# A nanobody against a Bartonella MarR family regulator

Target, a MarR family transcriptional regulator from Bartonella (possibly one domain of it): MKNANQSVLFIDLLFKVSRKLRNLLDARIREHGLTLARALTLSALKDQDDFFQKNLAEELGIEHATLVRLIDALEEQGLVVRNVAEDDRRAKRVTLTPEGRETVEEIEAYASELSRDVMSGIKETGIVGAMGVLQHIADAVEKEGHA

Starting binder, a 126-residue nanobody: QVQLQESGGGLVQAGGSLRLSCAASERLSSFIAMGWFRQGPGKEREFAAAIRWSSGSTYYADSVKGRFTISRDNDKNTVYLQMNSLKPDDTAVYYCAASTLFGGFARIKPEDVSYWGQGTQVTVSS

In silico complex, binder last:
Amino acid sequence: MKNANQSVLFIDLLFKVSRKLRNLLDARIREHGLTLARALTLSALKDQDDFFQKNLAEELGIEHATLVRLIDALEEQGLVVRNVAEDDRRAKRVTLTPEGRETVEEIEAYASELSRDVMSGIKETGIVGAMGVLQHIADAVEKEGHA
Amino acid sequence: QVQLQESGGGLVQAGGSLRLSCAASERLSSFIAMGWFRQGPGKEREFAAAIRWSSGSTYYADSVKGRFTISRDNDKNTVYLQMNSLKPDDTAVYYCAASTLFGGFARIKPEDVSYWGQGTQVTVSS
């Protein structure tokens, strides 16, 4: 009973904390004129030089139509550009502008500072231990996906 | 509650130089970007120069590129605008501006500014 209850309670807490963190981050990013969805889109583009829009939607776990609206807004802000692929006129690449790259760096610096504030007062050993637990769960989830 | 206080305006002959200062009531790290807008006689307020906090990147309107230099002193919470080779067309009220919006001033219109200073007059005589 105690061990099974703790495992269930831990997973429930993980979902709750994840949702609360996402809500906090979205609220703070909106104070700076963006949405979390737009910010995550920009961050994904920083990690790769460009994306076909289909692949970017899959990476972000959102519908294609939703991504199109996000990209439209970001392009209007001058943060991304669309380019037509040479060998497929229906395929569009999305890339960061120089302004977009600087904006991602501003967002990431802000998010890092916010994370540091949220994590304030937690011992380093506690953080390392929690990372190990989360990595173990991630690995187990991956194996269940293969079975 | 953010206060921006400009100083350094005045009368200068064409070809001369002037340095504007803007002291902020908070640390400069509280803003995504700071900069300067100006409003000439009978004109709309227009962007002149900006500096982003995170990268230190600077931006200039085409009309001032090569003549104006924006800089900052974090210890004094102050942003400067060094204006060289001044022309009569540079005559304007210069406003310090601060933005808390991601993206900074790269395409900023006045309505995207979070805080304004009161302005300082610069007059360039021929």

## The site

The site is largely helical. Target I29, H32, I107 and Y110, with L34 on a loop, offer surfaces to pack against, beside an acidic face formed by target E99, E102 and E106.

In the starting model, binder F102 in CDR3 lies against the first group and target E106, and makes a backbone-to-backbone hydrogen bond with target H32. Binder R52 in CDR2 forms salt bridges with target E102 and E106.

All structures and all changes in binding described here are computed, and none is confirmed by measurement. Numbering runs sequentially along each chain, not by an antibody scheme. Swaps are always in the binder, and each mutant is built on and compared with the parent, the best design so far.

## The CDR3 tip and neighbouring loops

For S57V, L101S and F102L, the predicted verdict is a loss. The mutant has no reliable pose. Valine lacks the hydroxyl that binder S57 offers target E102, while the other swaps shrink side chains resting on target H32, so several causes are possible.

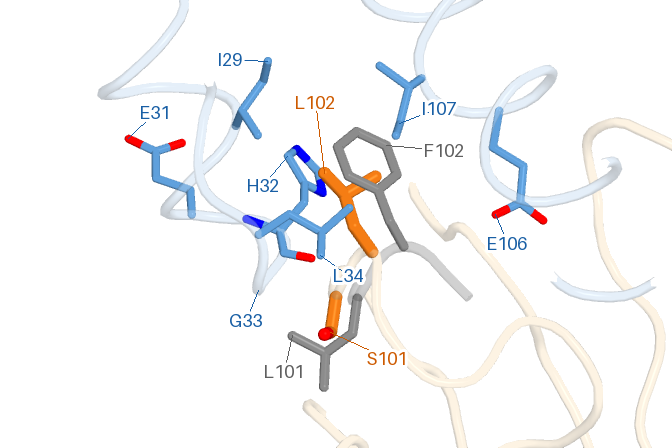
F102L and L101S on the parent's pose near target H32, L34 and I107, with old side chains gray, new ones orange and target residues blue. Each close-up shows one of several predicted models, with close polar atoms joined by dashes; some don't hold up in repeat predictions, and the text doesn't count them.

L101E with F102L is a predicted regression from the parent, again without a dependable pose. Glutamate puts a charge where leucine packed on target H32, and leucine at binder 102 may fill less space than the ring did.

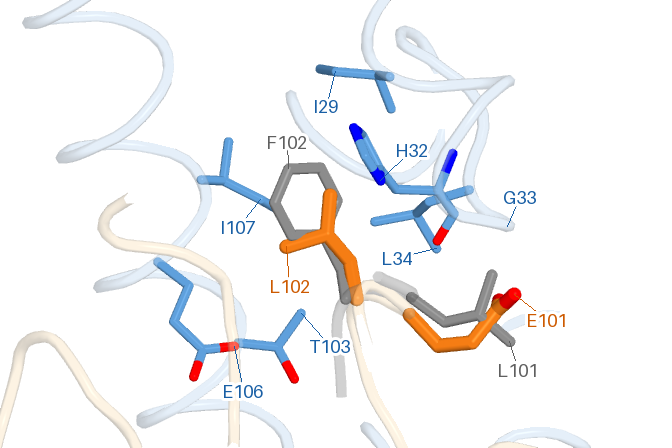
F102L and L101E near target H32, L34 and I107.

Carrying I32L and S55G, the binder is modelled to bind less readily. Binder I32 in CDR1 packs on target E106, and S55 in CDR2 only grazes target E102. These modest contacts do not explain why the mutant cannot be placed with confidence.

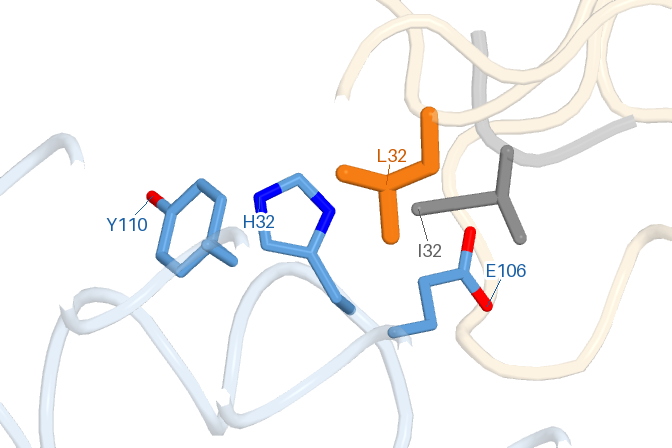
I32L near target H32, E106 and Y110.

With T100H and F102S, the binder is expected to bind less tightly. Its pose is uncertain. Binder T100 bonds to target H32 through a backbone hydrogen bond, which histidine could in principle keep, but serine cannot replace the broad packing of binder F102. The starting design remains the parent.

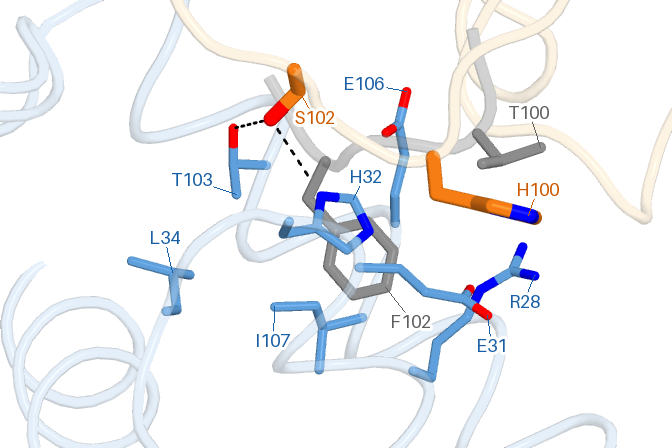
F102S and T100H near target H32, L34 and I107.

## CDR3, from target H32 to Q77

For L101I and R107N, the predicted verdict is a large gain. Isoleucine packs on target G33 as well as H32. Binder R107 only brushed target E76 and Q77, and asparagine makes no lasting contact.

Elsewhere, binder R52 gains a hydrogen bond to target T103, binder S54 gains one to target E106, and binder Y59 packs on target E99, while binder F102 leaves target I29. The binder may be seating differently, though neither swap is isolated. Both carry forward in the new parent.

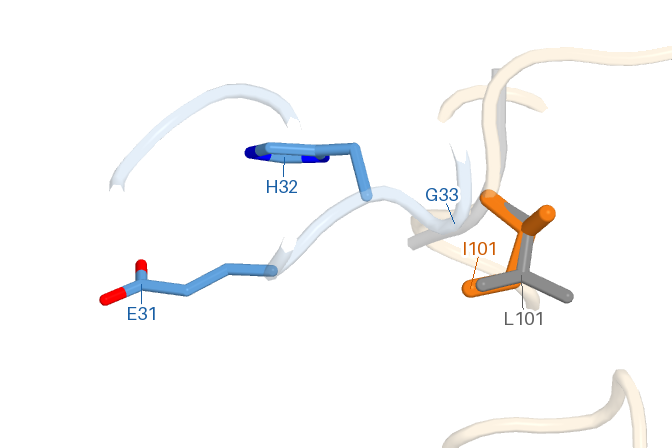
L101I near target E31, H32 and G33.

G104A with N107R is a steep predicted regression, with no trustworthy pose. Binder G104 lightly touches target Q77, L79 and E99, and alanine adds a methyl group there. Restoring arginine may undo the previous gain, but the swaps cannot be separated here.

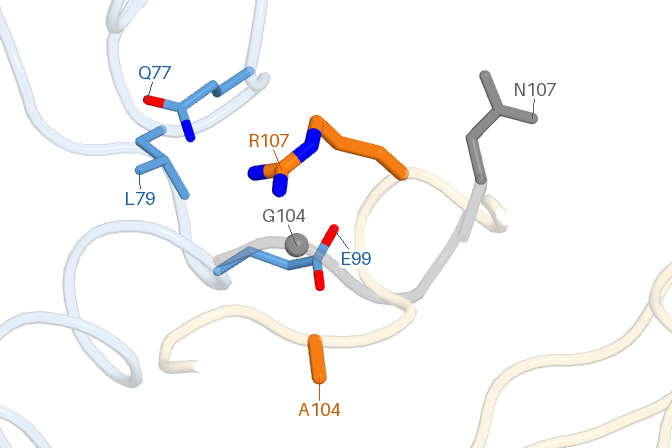
G104A and N107R on the parent's pose near target Q77, L79 and E99.

Given F102Y and A106E, the binder is modelled to bind far less readily. No clear pose emerges. Tyrosine adds a hydroxyl to the main packing ring, while glutamate replaces an alanine skimming target E99, where like charges could repel.

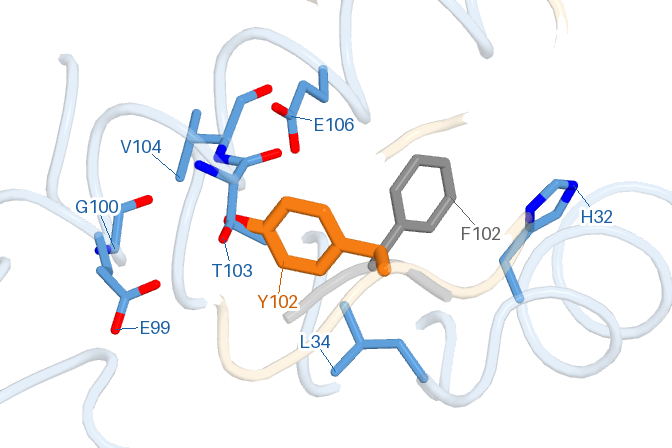
F102Y on the parent's pose near target H32, L34, T103 and E106.

With I101S and G103Y, the binder is expected to bind much less tightly. Serine gives up the nonpolar bulk lying on target H32 and G33. Binder G103 makes a backbone hydrogen bond to target T103, and a ring may not fit so close to the helix. The model finds no convincing placement.

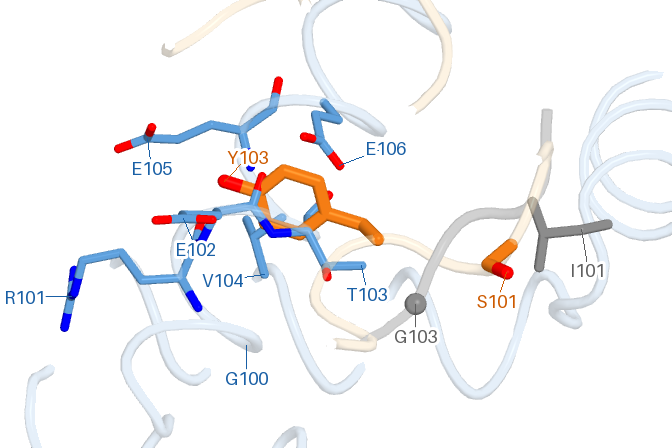
G103Y and I101S on the parent's pose near target E102, T103 and E106.

For T100Q and F102Q, the predicted verdict is a large loss. The pose is unresolved. The first swap lengthens a residue hydrogen-bonded to target H32, and the second offers a flexible amide to target L34 and I107, which probably prefer a nonpolar partner.

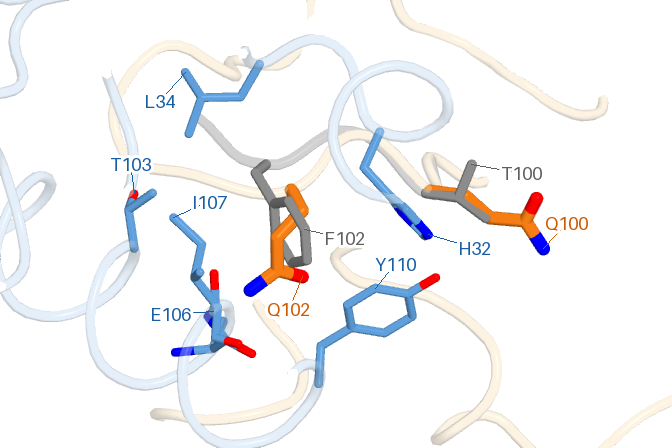
F102Q and T100Q on the parent's pose near target H32, L34, I107 and Y110.

I101L, F102Y and G104A together are a predicted improvement on the parent. Leucine returns to packing on target H32 alone. Tyrosine keeps the backbone bond to that histidine and most of the ring's packing, exchanging target Y110 for T103. Alanine packs on target G78 and E99, where glycine made only glancing contact. Binder Y59 gains a hydrogen bond to target E99, and binder G103 loses its bond to target T103.

This mutant becomes the parent. Since F102Y and G104A are tolerated here, suspicion for their earlier losses shifts to their companions, A106E and N107R.

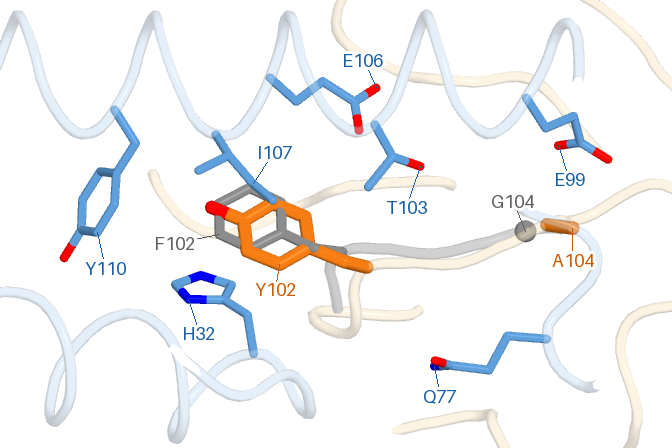
F102Y and G104A near target H32, E99, T103 and I107.

## The acidic face and adjoining pocket

Carrying R52H, A104H and A106R, the binder is modelled to bind far less readily, and it has no settled pose. In the parent, binder R52 forms salt bridges with target E99, E102 and E106, which a shorter, mostly neutral histidine is unlikely to match. The other swaps add bulk where small alanines meet target E99.

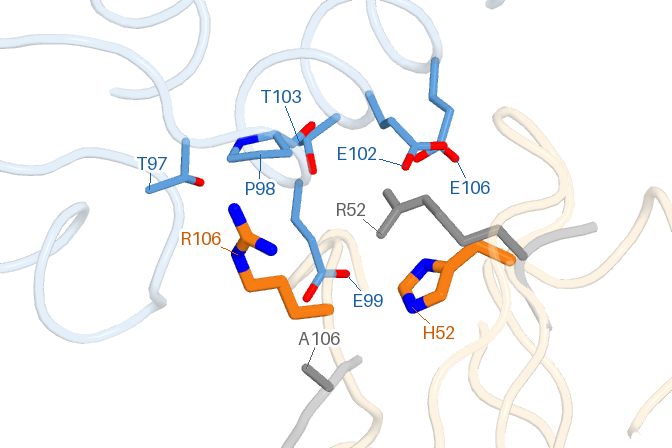
R52H and A106R on the parent's pose near target E99, E102 and E106.

With I32Y and S55R, the binder is expected to bind much less tightly. Binder I32 now just grazes target H32 and E106, while binder S55 hydrogen-bonds to target E102. Arginine might seem suited to this acidic face, yet no reliable pose results, perhaps because one or both replacements are too large.

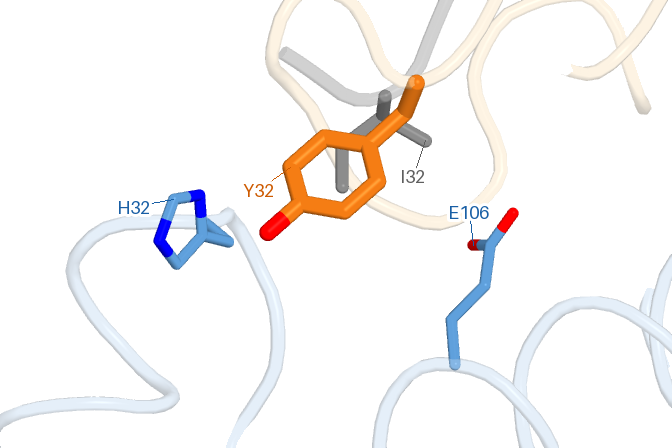
I32Y near target H32 and E106.

For S55G, Y102M and F105V, the predicted verdict is a loss. Glycine drops the hydrogen bond to target E102. Methionine keeps the backbone bond to target H32 and the packing, except on target T103, and valine keeps a backbone bond to target E99.

Binder A104 gains a backbone bond to target E99, but binder R52, S54 and Y59 lose hydrogen bonds to target T103, E106 and E99 respectively. The cost may lie in this thinner CDR2 network.

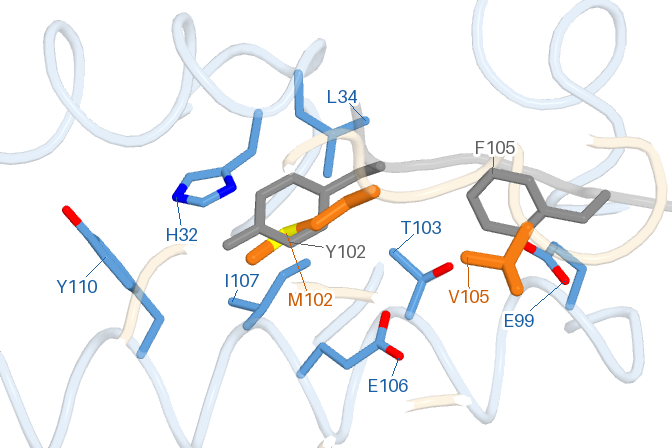
Y102M and F105V near target H32, L34, E99 and I107.

T100S with A104H is a steep predicted regression, leaving the pose in doubt. Binder T100 has only slight contact with target H32 in this parent, and serine is a small change. Histidine seems the likelier cause, as it could crowd target G78 and E99 where alanine fits.

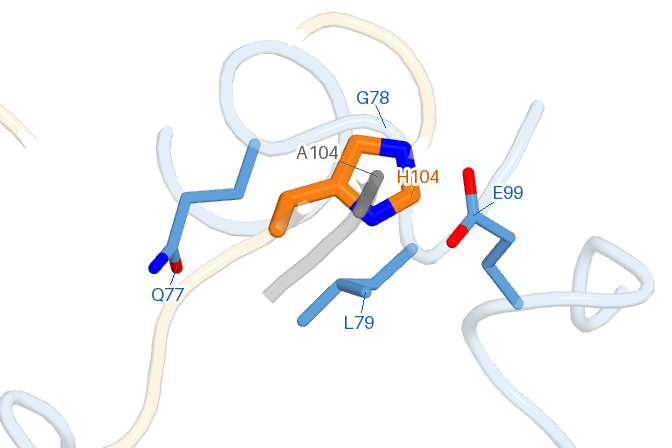
A104H on the parent's pose near target Q77, G78, L79 and E99.

Given R52H, S57E and G103L, the binder is modelled to bind far less readily. It cannot be placed reliably. The arginine's charge is gone, glutamate replaces a serine bonded to target E102, and leucine adds bulk near target L79, E99 and T103. Any of these could be responsible.

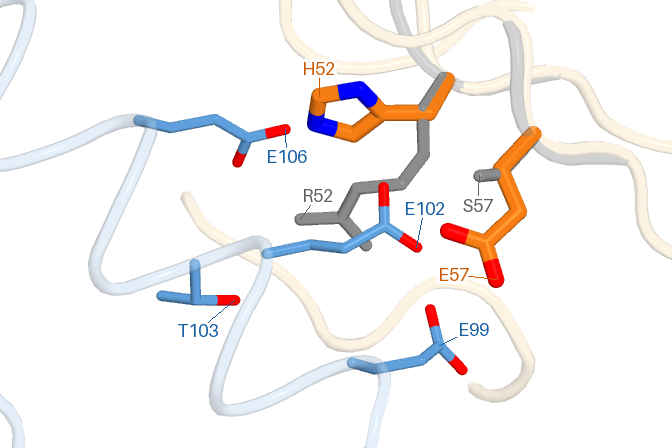
R52H and S57E on the parent's pose near target E99, E102 and E106.

With R52F, S54D and S55L, the binder is expected to bind much less tightly, with no credible pose. Phenylalanine cannot form salt bridges, aspartate brings negative charge toward target E106, and leucine lacks the hydroxyl for target E102. Together they probably spoil CDR2's match to the acidic face.

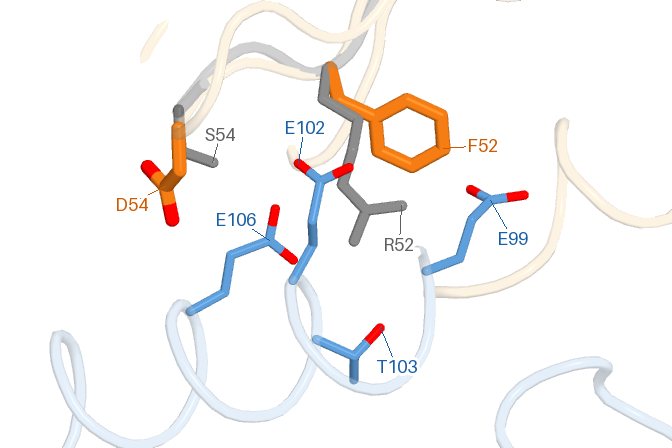
R52F and S54D on the parent's pose near target E99, E102 and E106.

## The centre and flanks of CDR3

For L101E, Y102S and G103I, the predicted verdict is a large loss. The swaps remove the nonpolar side chains on target H32, L34 and I107, and put a branched residue where glycine skims target T103. No firm pose is found, and the parent stands.

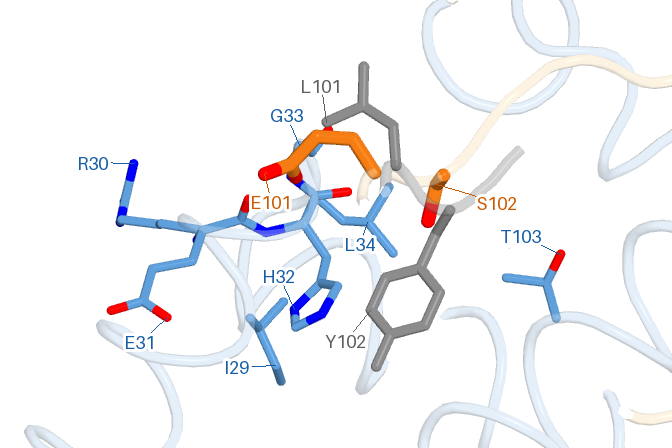
Y102S and L101E on the parent's pose near target H32, G33 and L34.

S99T with I108W is a predicted improvement on the parent. Neither binder position holds a steady target contact before or after. Binder S54 gains packing on target E106, while binder R52 loses its hydrogen bond to target T103. These contacts do not explain the gain, although an effect on CDR3's shape is possible. Both swaps are kept.

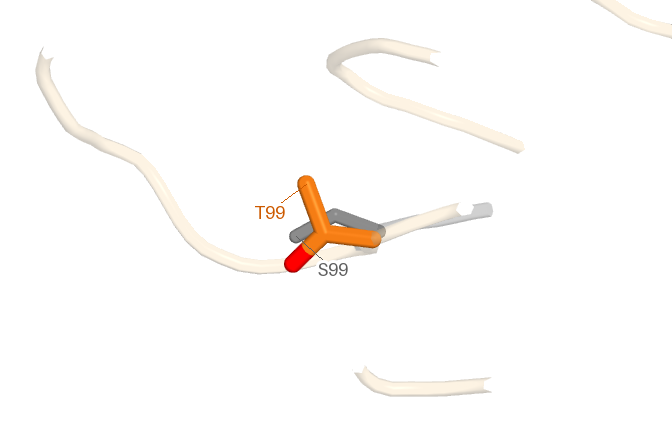
S99T, with no target residue close enough to be drawn.

## The resulting complex

This last mutant is the best overall. It differs from the start by S99T, F102Y, G104A, R107N and I108W, has a confidently modelled interface, and is predicted to bind far better.

Final binder: QVQLQESGGGLVQAGGSLRLSCAASERLSSFIAMGWFRQGPGKEREFAAAIRWSSGSTYYADSVKGRFTISRDNDKNTVYLQMNSLKPDDTAVYYCAATTLYGAFANWKPEDVSYWGQGTQVTVSS

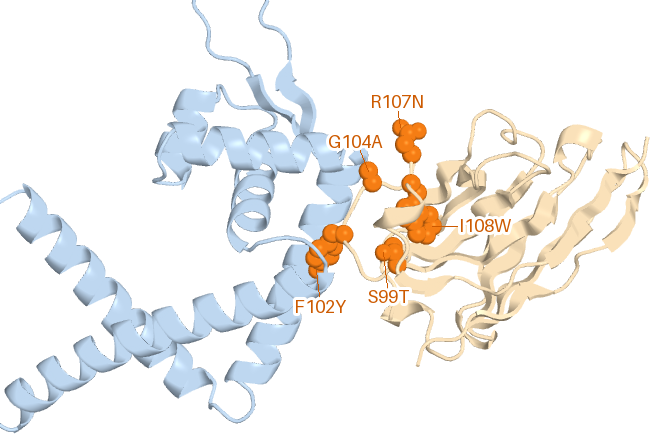
The whole final complex, with the target pale blue, the binder pale orange and side chains that differ from the start as orange spheres.

## What the target wants

The predictions favor an aromatic residue at binder 102, packed against target H32, L34, E106 and I107 and backbone-bonded to H32, with leucine or isoleucine beside it at binder 101. They favor small residues next along the loop: glycine at binder 103, and alanine at 104 and 106, where CDR3 approaches target E99. Asparagine at binder 107 accompanies every improved design, despite making no steady contact.

Against target E99, E102 and E106, the models favor arginine at binder 52, supported by hydroxyls from binder S54, S55, S57 and Y59.

They disfavor acidic residues facing those glutamates, serine at binder 101 or 102, bulk at binder 103 or 104, and replacing binder R52. Every mutant combines swaps, so these preferences are inferred from patterns rather than established one position at a time.